Biochemist: The target is a DUF1330 domain-containing protein from Alphaproteobacteria: MTAFYIARVDITDRETYAEYARIAPGTVIAHGGKYRVRDGRTKTLEGKENNARNVVIEFPSFAQAEAWYNSPEYQAIIPTRQEASESDHFIVEGYW

The starting design is a 64-residue minibinder: SDMEEEMLIEFIAGLELLLELMKKNGKDSPEEIADGVEMYTDWFIEYAEEQLEEEEEEEEEEEQ

This is the structural model for those sequences.
């Protein structure tokens, strides 16, 4: 079953975030991830206004999404992302 | 320009890292490599457009 990594990222330091952003996609693609949403147009329908950068990455399986997140290459850049942004991150299993 | 040269250097470095990571993860068939490079290139184009927009905004603020 496919799985999705979903993040809402509020960037607080653009230069530092760019350091993370330069490396992150290579780690994703190398683990079979495919970007399905990358800061696309957002419209808030209910609740708090969502001005965050929305990211949705599809992985072939939940295990591959976990392997990517826990990989040494991705783990190495998490501190940079955390320094430069406030964000929520999670992996959810798809229905198909 | 300095920004364009920096973008080219970043693109090359990003491709080298991608290929290294794909090989490390056993994704080294011609089809997998072609797909990975295409996806990375598409990502980088959008990233580069964002960086250029930020540069234009900063230049406008400095000129005021």

Where do they meet?

Structural biologist: Binder helix 1 lies along the target helix that includes R22 through H31, and also reaches target E73. Binder helix 2 touches the same helix, crosses target strand residues Y35, R38 and R53, and extends to R14. These structures and all effects on binding are computed, not measured, so they may be mistaken.

Biochemist: Each trial is compared with the best design so far, the reference. Binder L17 rests against target I23. What does the replacement L17F do?

Structural biologist: It is predicted to be neutral, and the starting design stays the reference. The ring keeps target I23 and adds T27, but binder N25 loses its hydrogen bond and packing with target H31. These changes may offset each other.

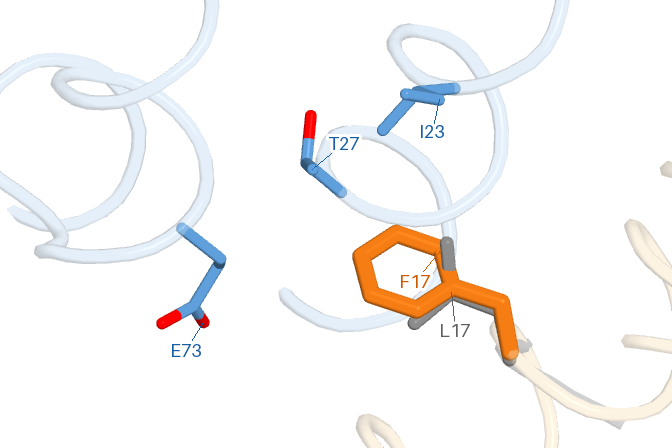
L17F beside target I23, T27 and E73, with the old side chain gray, the new one orange and target residues blue. Dashes in these pictures mark polar contacts in a single prediction; the description keeps to bonds found in a majority of the models.

Biochemist: Its neighbor on helix 1, L18, sits against target G26 and I29. What about L18F?

Structural biologist: That brings a large predicted loss, so leucine stays. The binder can no longer be placed reliably. Glycine has no side chain, so the leucine probably lies close to the target backbone, where a rigid ring may not fit.

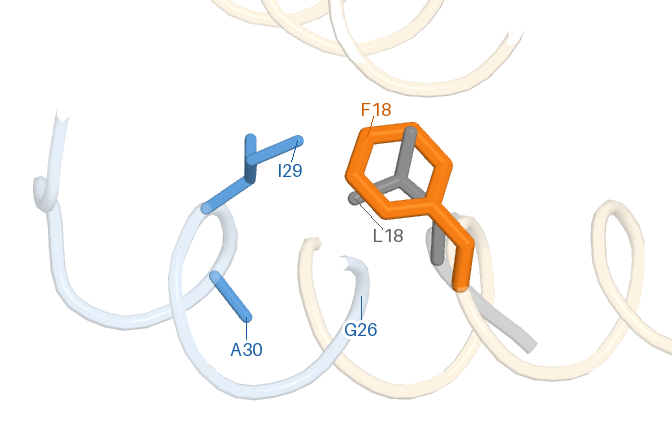
L18F with target G26, I29 and A30.

Biochemist: And L18Y together with E46D, which shortens the helix 2 glutamate that forms a salt bridge with target R38?

Structural biologist: The pair is predicted to be strongly deleterious and is dropped. There is no dependable pose to inspect. Another ring at position 18 could cause crowding, though the shorter acid may also contribute.

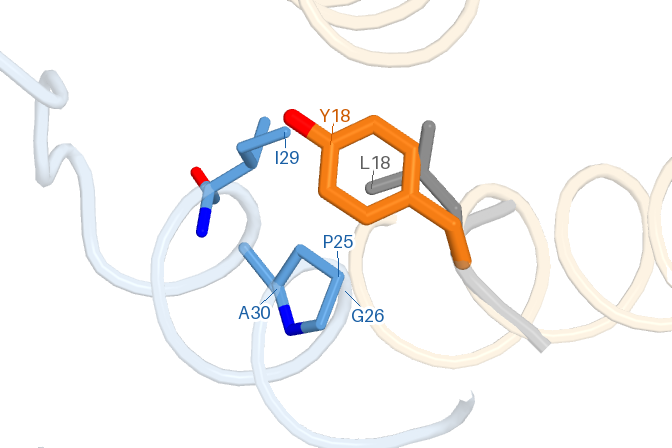
L18Y laid onto the earlier design's pose, with target P25, G26, I29 and A30.

Biochemist: On binder helix 2, G36 grazes target I29, while E50 pairs with target R53 but lies near the like-charged D39. How do G36L and E50I fare?

Structural biologist: The modelled interaction gets much weaker, and neither is kept. The binder's placement is uncertain. Leucine may need room that glycine did not, and isoleucine cannot form a salt bridge, but this trial cannot separate those effects.

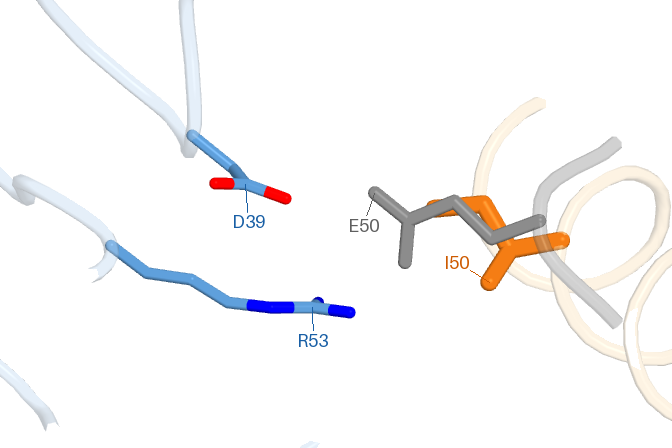
E50I with target D39 and R53.

Biochemist: What if only that glutamate changes, as E50M?

Structural biologist: There is a predicted loss, so E50 remains. Methionine only brushes target D39 and R53, and binder W43 loses contact with target Y35. I infer that the attraction to R53 is worth more than relief from the repulsion by D39.

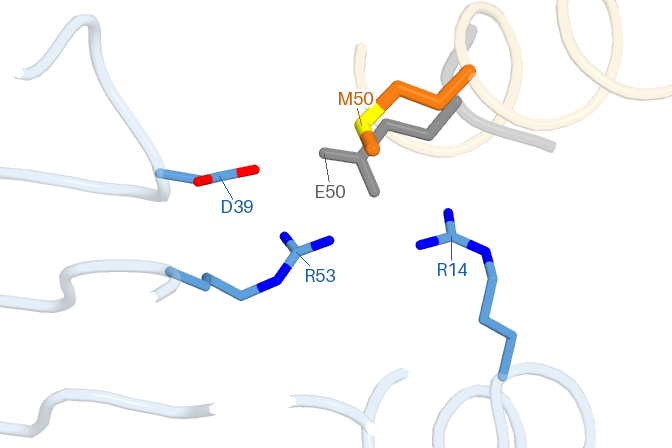
E50M with target R14, D39 and R53.

Biochemist: Now take N25A, W43M, Y47I and Q51M. Binder N25 hydrogen-bonds to target H31, W43 lies against target A21, P25, Y35 and R38, and Y47 leans on target R22. Binder Q51 has no consistent partner.

Structural biologist: Together they are predicted to be highly deleterious, and the reference is unchanged. No convincing complex emerges. Removing two aromatic side chains and a hydrogen-bonding amide plausibly strips away much of the contact surface, but no single replacement can be blamed.

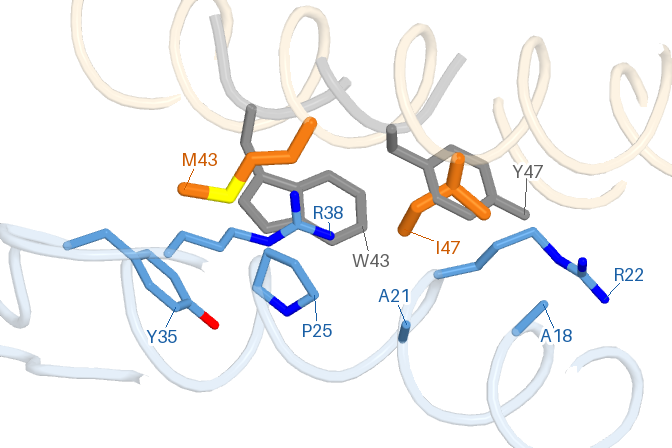
W43M and Y47I with target A18, A21, R22, P25, Y35 and R38.

Biochemist: What about L18F, at the contact with target G26 and I29, paired with Y47E, opposite target R22?

Structural biologist: The predicted loss is large, and both are discarded. Glutamate could in principle pair with R22, but there is no trustworthy pose to show it. L18F alone gives a large predicted loss too, so this says little about position 47.

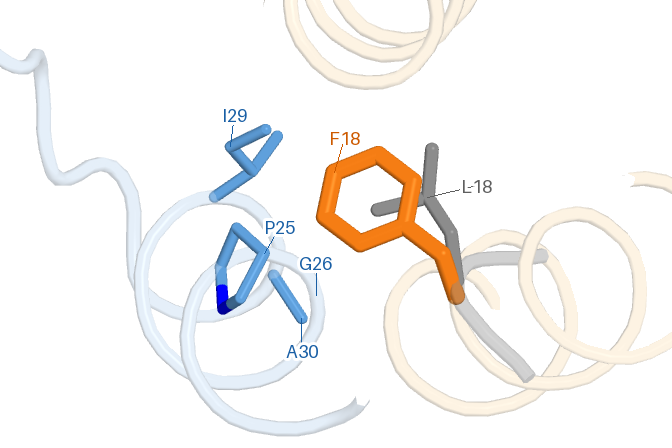
L18F laid onto the earlier design's pose, with target P25, G26, I29 and A30.

Biochemist: Binder L21, on helix 1, touches target T27 and E73. Binder Y40, on helix 2, touches target P25 and I29. What happens with L21F and Y40F?

Structural biologist: The modelled interaction gets stronger, and this becomes the reference. F21 keeps the leucine's partners and spreads over target I23 and G26, while binder N25 gains a hydrogen bond to target E73. F40 retains only P25. Broader coverage of the target helix by F21 is a likely explanation, although losing the tyrosine hydroxyl could also matter.

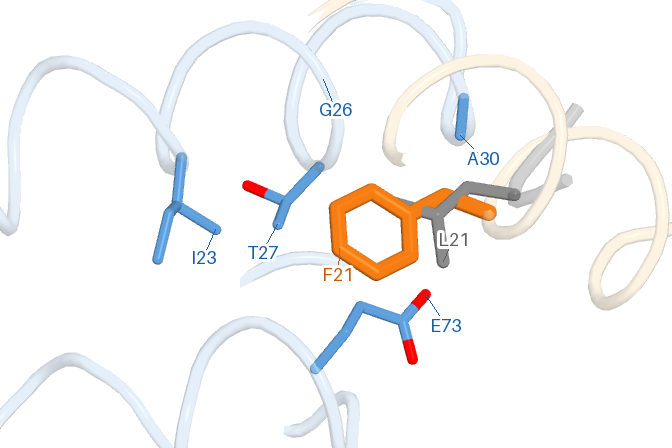
L21F with target I23, G26, T27, A30 and E73.

Biochemist: Suppose that ring changes, as F21N, along with E50Y. Binder E50 now forms salt bridges with both target R38 and R53.

Structural biologist: That is predicted to be very deleterious, so the reference stands. With the binder's position unresolved, I can only infer that a small polar amide covers the helix poorly, and that tyrosine cannot supply the missing charge.

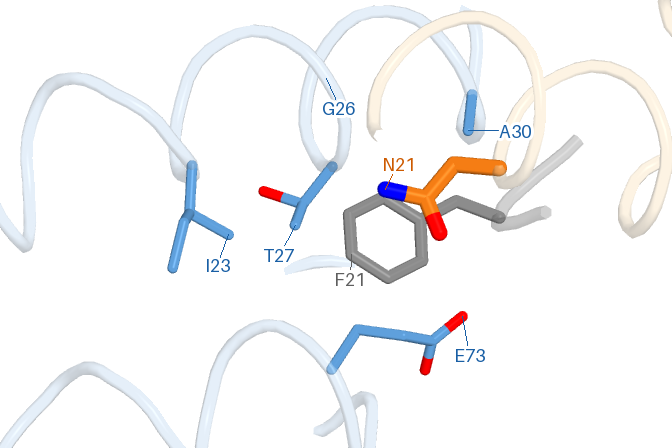
F21N with target I23, G26, T27, A30 and E73.

Biochemist: Farther along helix 2, binder E54 now makes only glancing contact with target R14. What does E54W do?

Structural biologist: It gives a predicted gain and is carried forward. Tryptophan lies against target I11 and R14. Elsewhere, binder Y47 picks up target A21, and binder M39 loses target K34. The broad indole probably suits the nonpolar surface offered by isoleucine and the arginine's hydrocarbon stem.

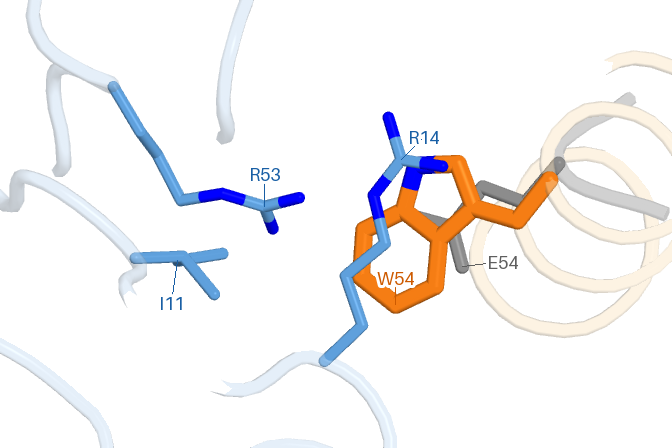
E54W with target I11, R14 and R53.

Biochemist: How about M3F, G36A, M39Q and E63A? Binder M3 and E63 have no lasting target contacts, while G36 skims target I29 and M39 rests on it.

Structural biologist: The set is predicted to be beneficial, and all four enter the reference. Q39 touches target I29 and K34 and hydrogen-bonds to the backbone of G33 and Y35. Binder F40 regains target I29. A36 still only skims it, and F3 and A63 find no steady partner. The glutamine amide, making bonds that methionine cannot, is the most visible explanation, but its effect is not isolated.

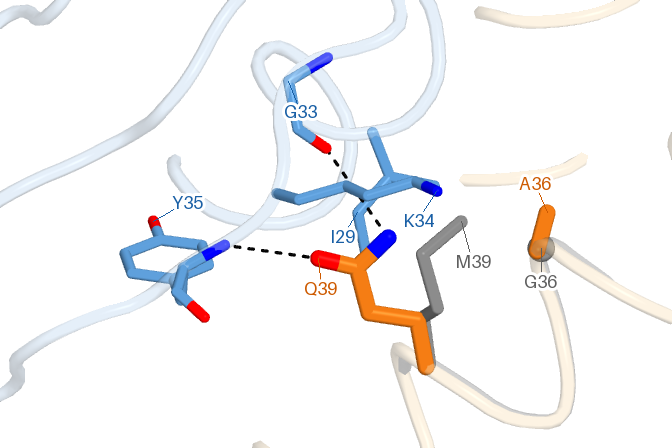
M39Q and G36A with target I29, G33, K34 and Y35.

Biochemist: Binder N25 now touches target H31 and hydrogen-bonds to E73, and binder E50 still pairs with target R38 and R53. What follows from N25R with E50F?

Structural biologist: A much weaker modelled interaction, so neither is adopted. R25 contacts target A30 and hydrogen-bonds to H31, giving up E73. F50 lies against R53 without the salt bridges. Binder K27 also loses its packing with target A30, and binder W54 with target I11. The new contacts apparently cannot make up for those lost.

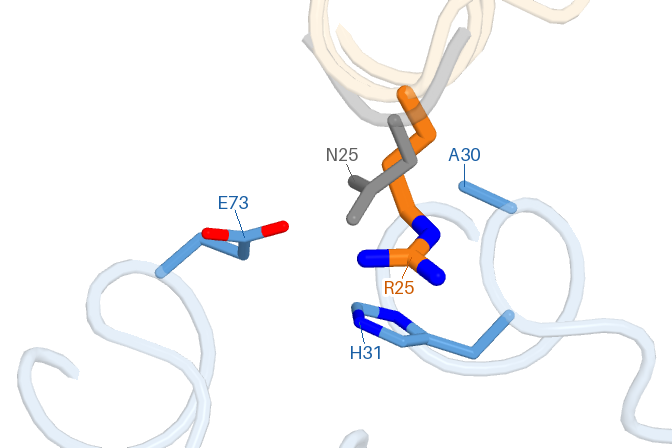
N25R with target A30, H31 and E73.

Biochemist: Consider F21T, K27I, Q39V and E50Q. K27, in the binder's loop, touches target A30 and hydrogen-bonds to its backbone. The other three supply the helix packing, backbone bonds and salt bridges just described.

Structural biologist: The combination gives a large predicted loss and is set aside. No reliable arrangement is found. Each replacement removes a ring, an amide or a charge used at the interface, so the damage may be cumulative.

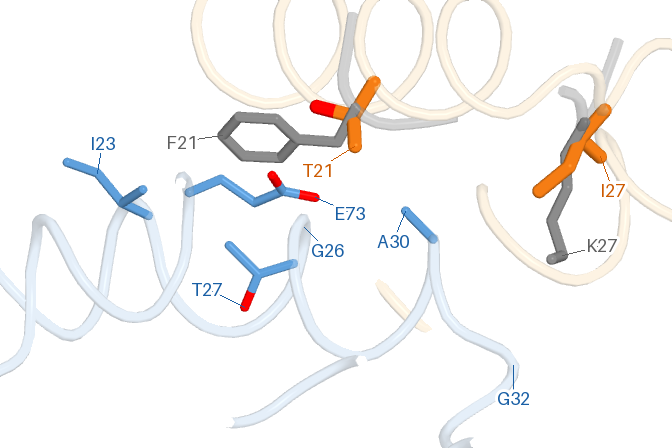
F21T and K27I laid onto the earlier design's pose, with target I23, G26, T27, A30, G32 and E73.

Biochemist: What does W54L do, where the tryptophan covers target I11 and R14?

Structural biologist: It is predicted to be deleterious, and W54 stays. Leucine keeps R14 but loses I11. The contact of binder Y47 with target A21 also goes, as does a salt bridge from binder E57 to R14. This position seems to need reach as well as hydrophobicity.

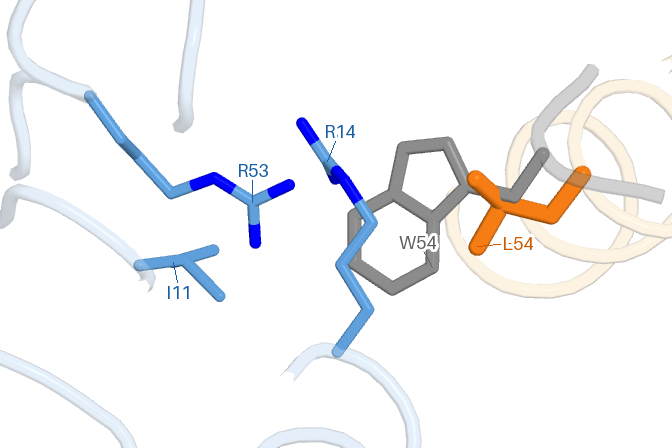
W54L with target I11, R14 and R53.

Biochemist: And W43G, at the tryptophan lying among target A21, P25, Y35 and R38?

Structural biologist: The modelled interaction weakens, so W43 is retained. Glycine hardly reaches R38, and binder E50 loses its salt bridge to that arginine, though binder Y47 gains packing against target R22. The indole probably fills the space between the target's helix and strand and may help position R38. Glycine could also loosen the binder helix.

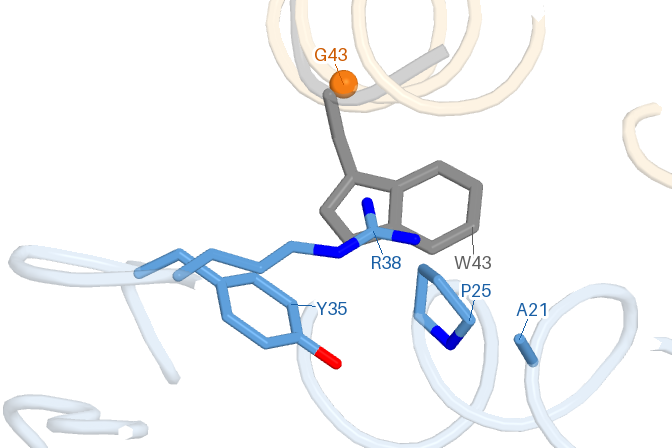
W43G with target A21, P25, Y35 and R38.

Biochemist: In this reference, binder E46 is only lightly in contact with target R38. What about E46L?

Structural biologist: The prediction is essentially unchanged, and the reference keeps glutamate. Leucine settles against R38 with no evident benefit. The charge at position 46 seems dispensable here, perhaps because binder E50 already pairs with that arginine.

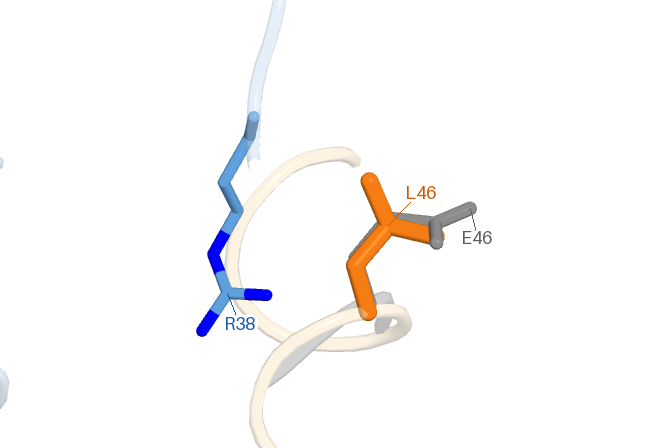
E46L with target R38.

Biochemist: What happens with F21I, K27V, E50Q and W54M? The old residues meet the target at the helix around G26, at A30, at R38 and R53, and at I11 and R14, respectively.

Structural biologist: The predicted loss is severe, and none is kept. The pose is too uncertain to assign contacts. Smaller hydrophobic side chains may be poor substitutes for the rings, but two charges disappear at the same time.

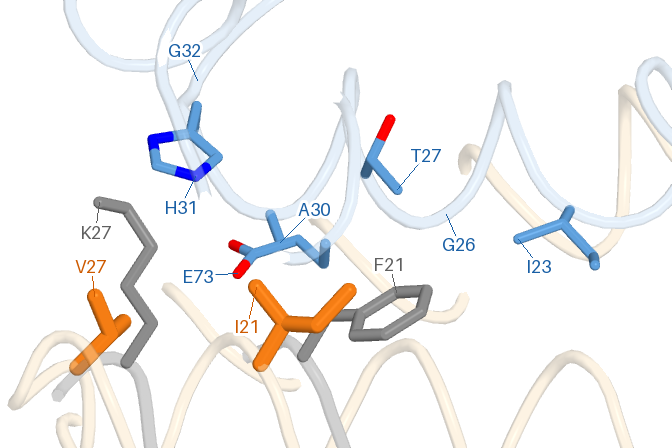
F21I and K27V with target I23, G26, T27, A30, H31, G32 and E73.

Biochemist: And E4K, F21L, E46G and W54L? Binder E4 has no regular partner and E46 grazes target R38, while F21 and W54 sit as before.

Structural biologist: They are predicted to be strongly deleterious, leaving the reference in place. L21 keeps target T27 and E73 but loses I23 and G26, and L54 loses I11. Binder N25 trades target H31 and E73 for a hydrogen bond to the backbone of A30. K4 and G46 add no contacts. The loss exceeds that of W54L alone, so the other replacements probably contribute, perhaps through reduced coverage at 21 or a helix loosened by glycine.

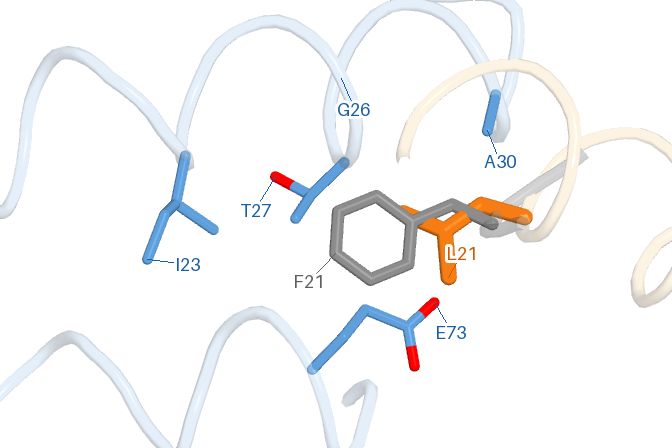
F21L with target I23, G26, T27, A30 and E73.

Biochemist: Which design is best overall?

Structural biologist: The one carrying M3F, L21F, G36A, M39Q, Y40F, E54W and E63A. It shows a large predicted gain over the start, with a confidently modelled interface. Its sequence is: SDFEEEMLIEFIAGLELLLEFMKKNGKDSPEEIADAVEQFTDWFIEYAEEQLEWEEEEEEEEAQ

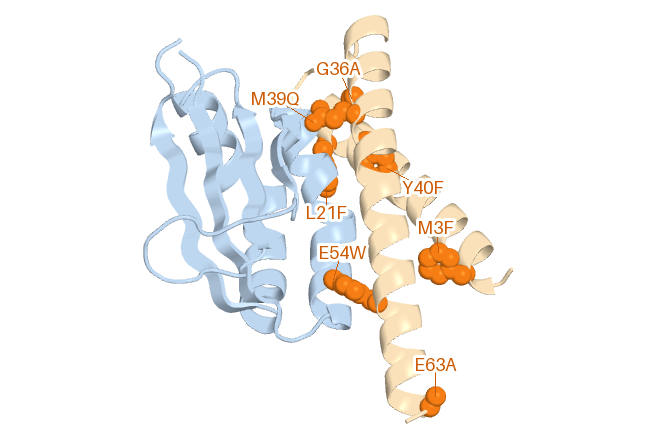
The whole final complex, with the target pale blue, the binder pale orange and side chains that differ from the start as orange spheres.

Biochemist: So what does this target want from a binder?

Structural biologist: The predictions favor broad aromatic side chains supported by well-placed polar groups. Single replacements give the clearest support for binder W43 between the target's helix and strand, W54 over target I11 and R14, a negative E50 beside target R38 and R53, and a compact L18 against target G26 and I29. Binder F21 across the target helix and Q39 bonding to the backbone of target G33 and Y35 also look favorable, though their evidence comes from combined replacements. The same caution applies to the polar contacts of binder N25 and K27.

Phenylalanine at binder position 17 and leucine at 46 are tolerated without predicted benefit, so an added contact is not always a gain. The predictions argue against placing a ring at 18, shrinking the tryptophans at 43 and 54, removing the charge at 50 and, less certainly, giving up the ring at 21.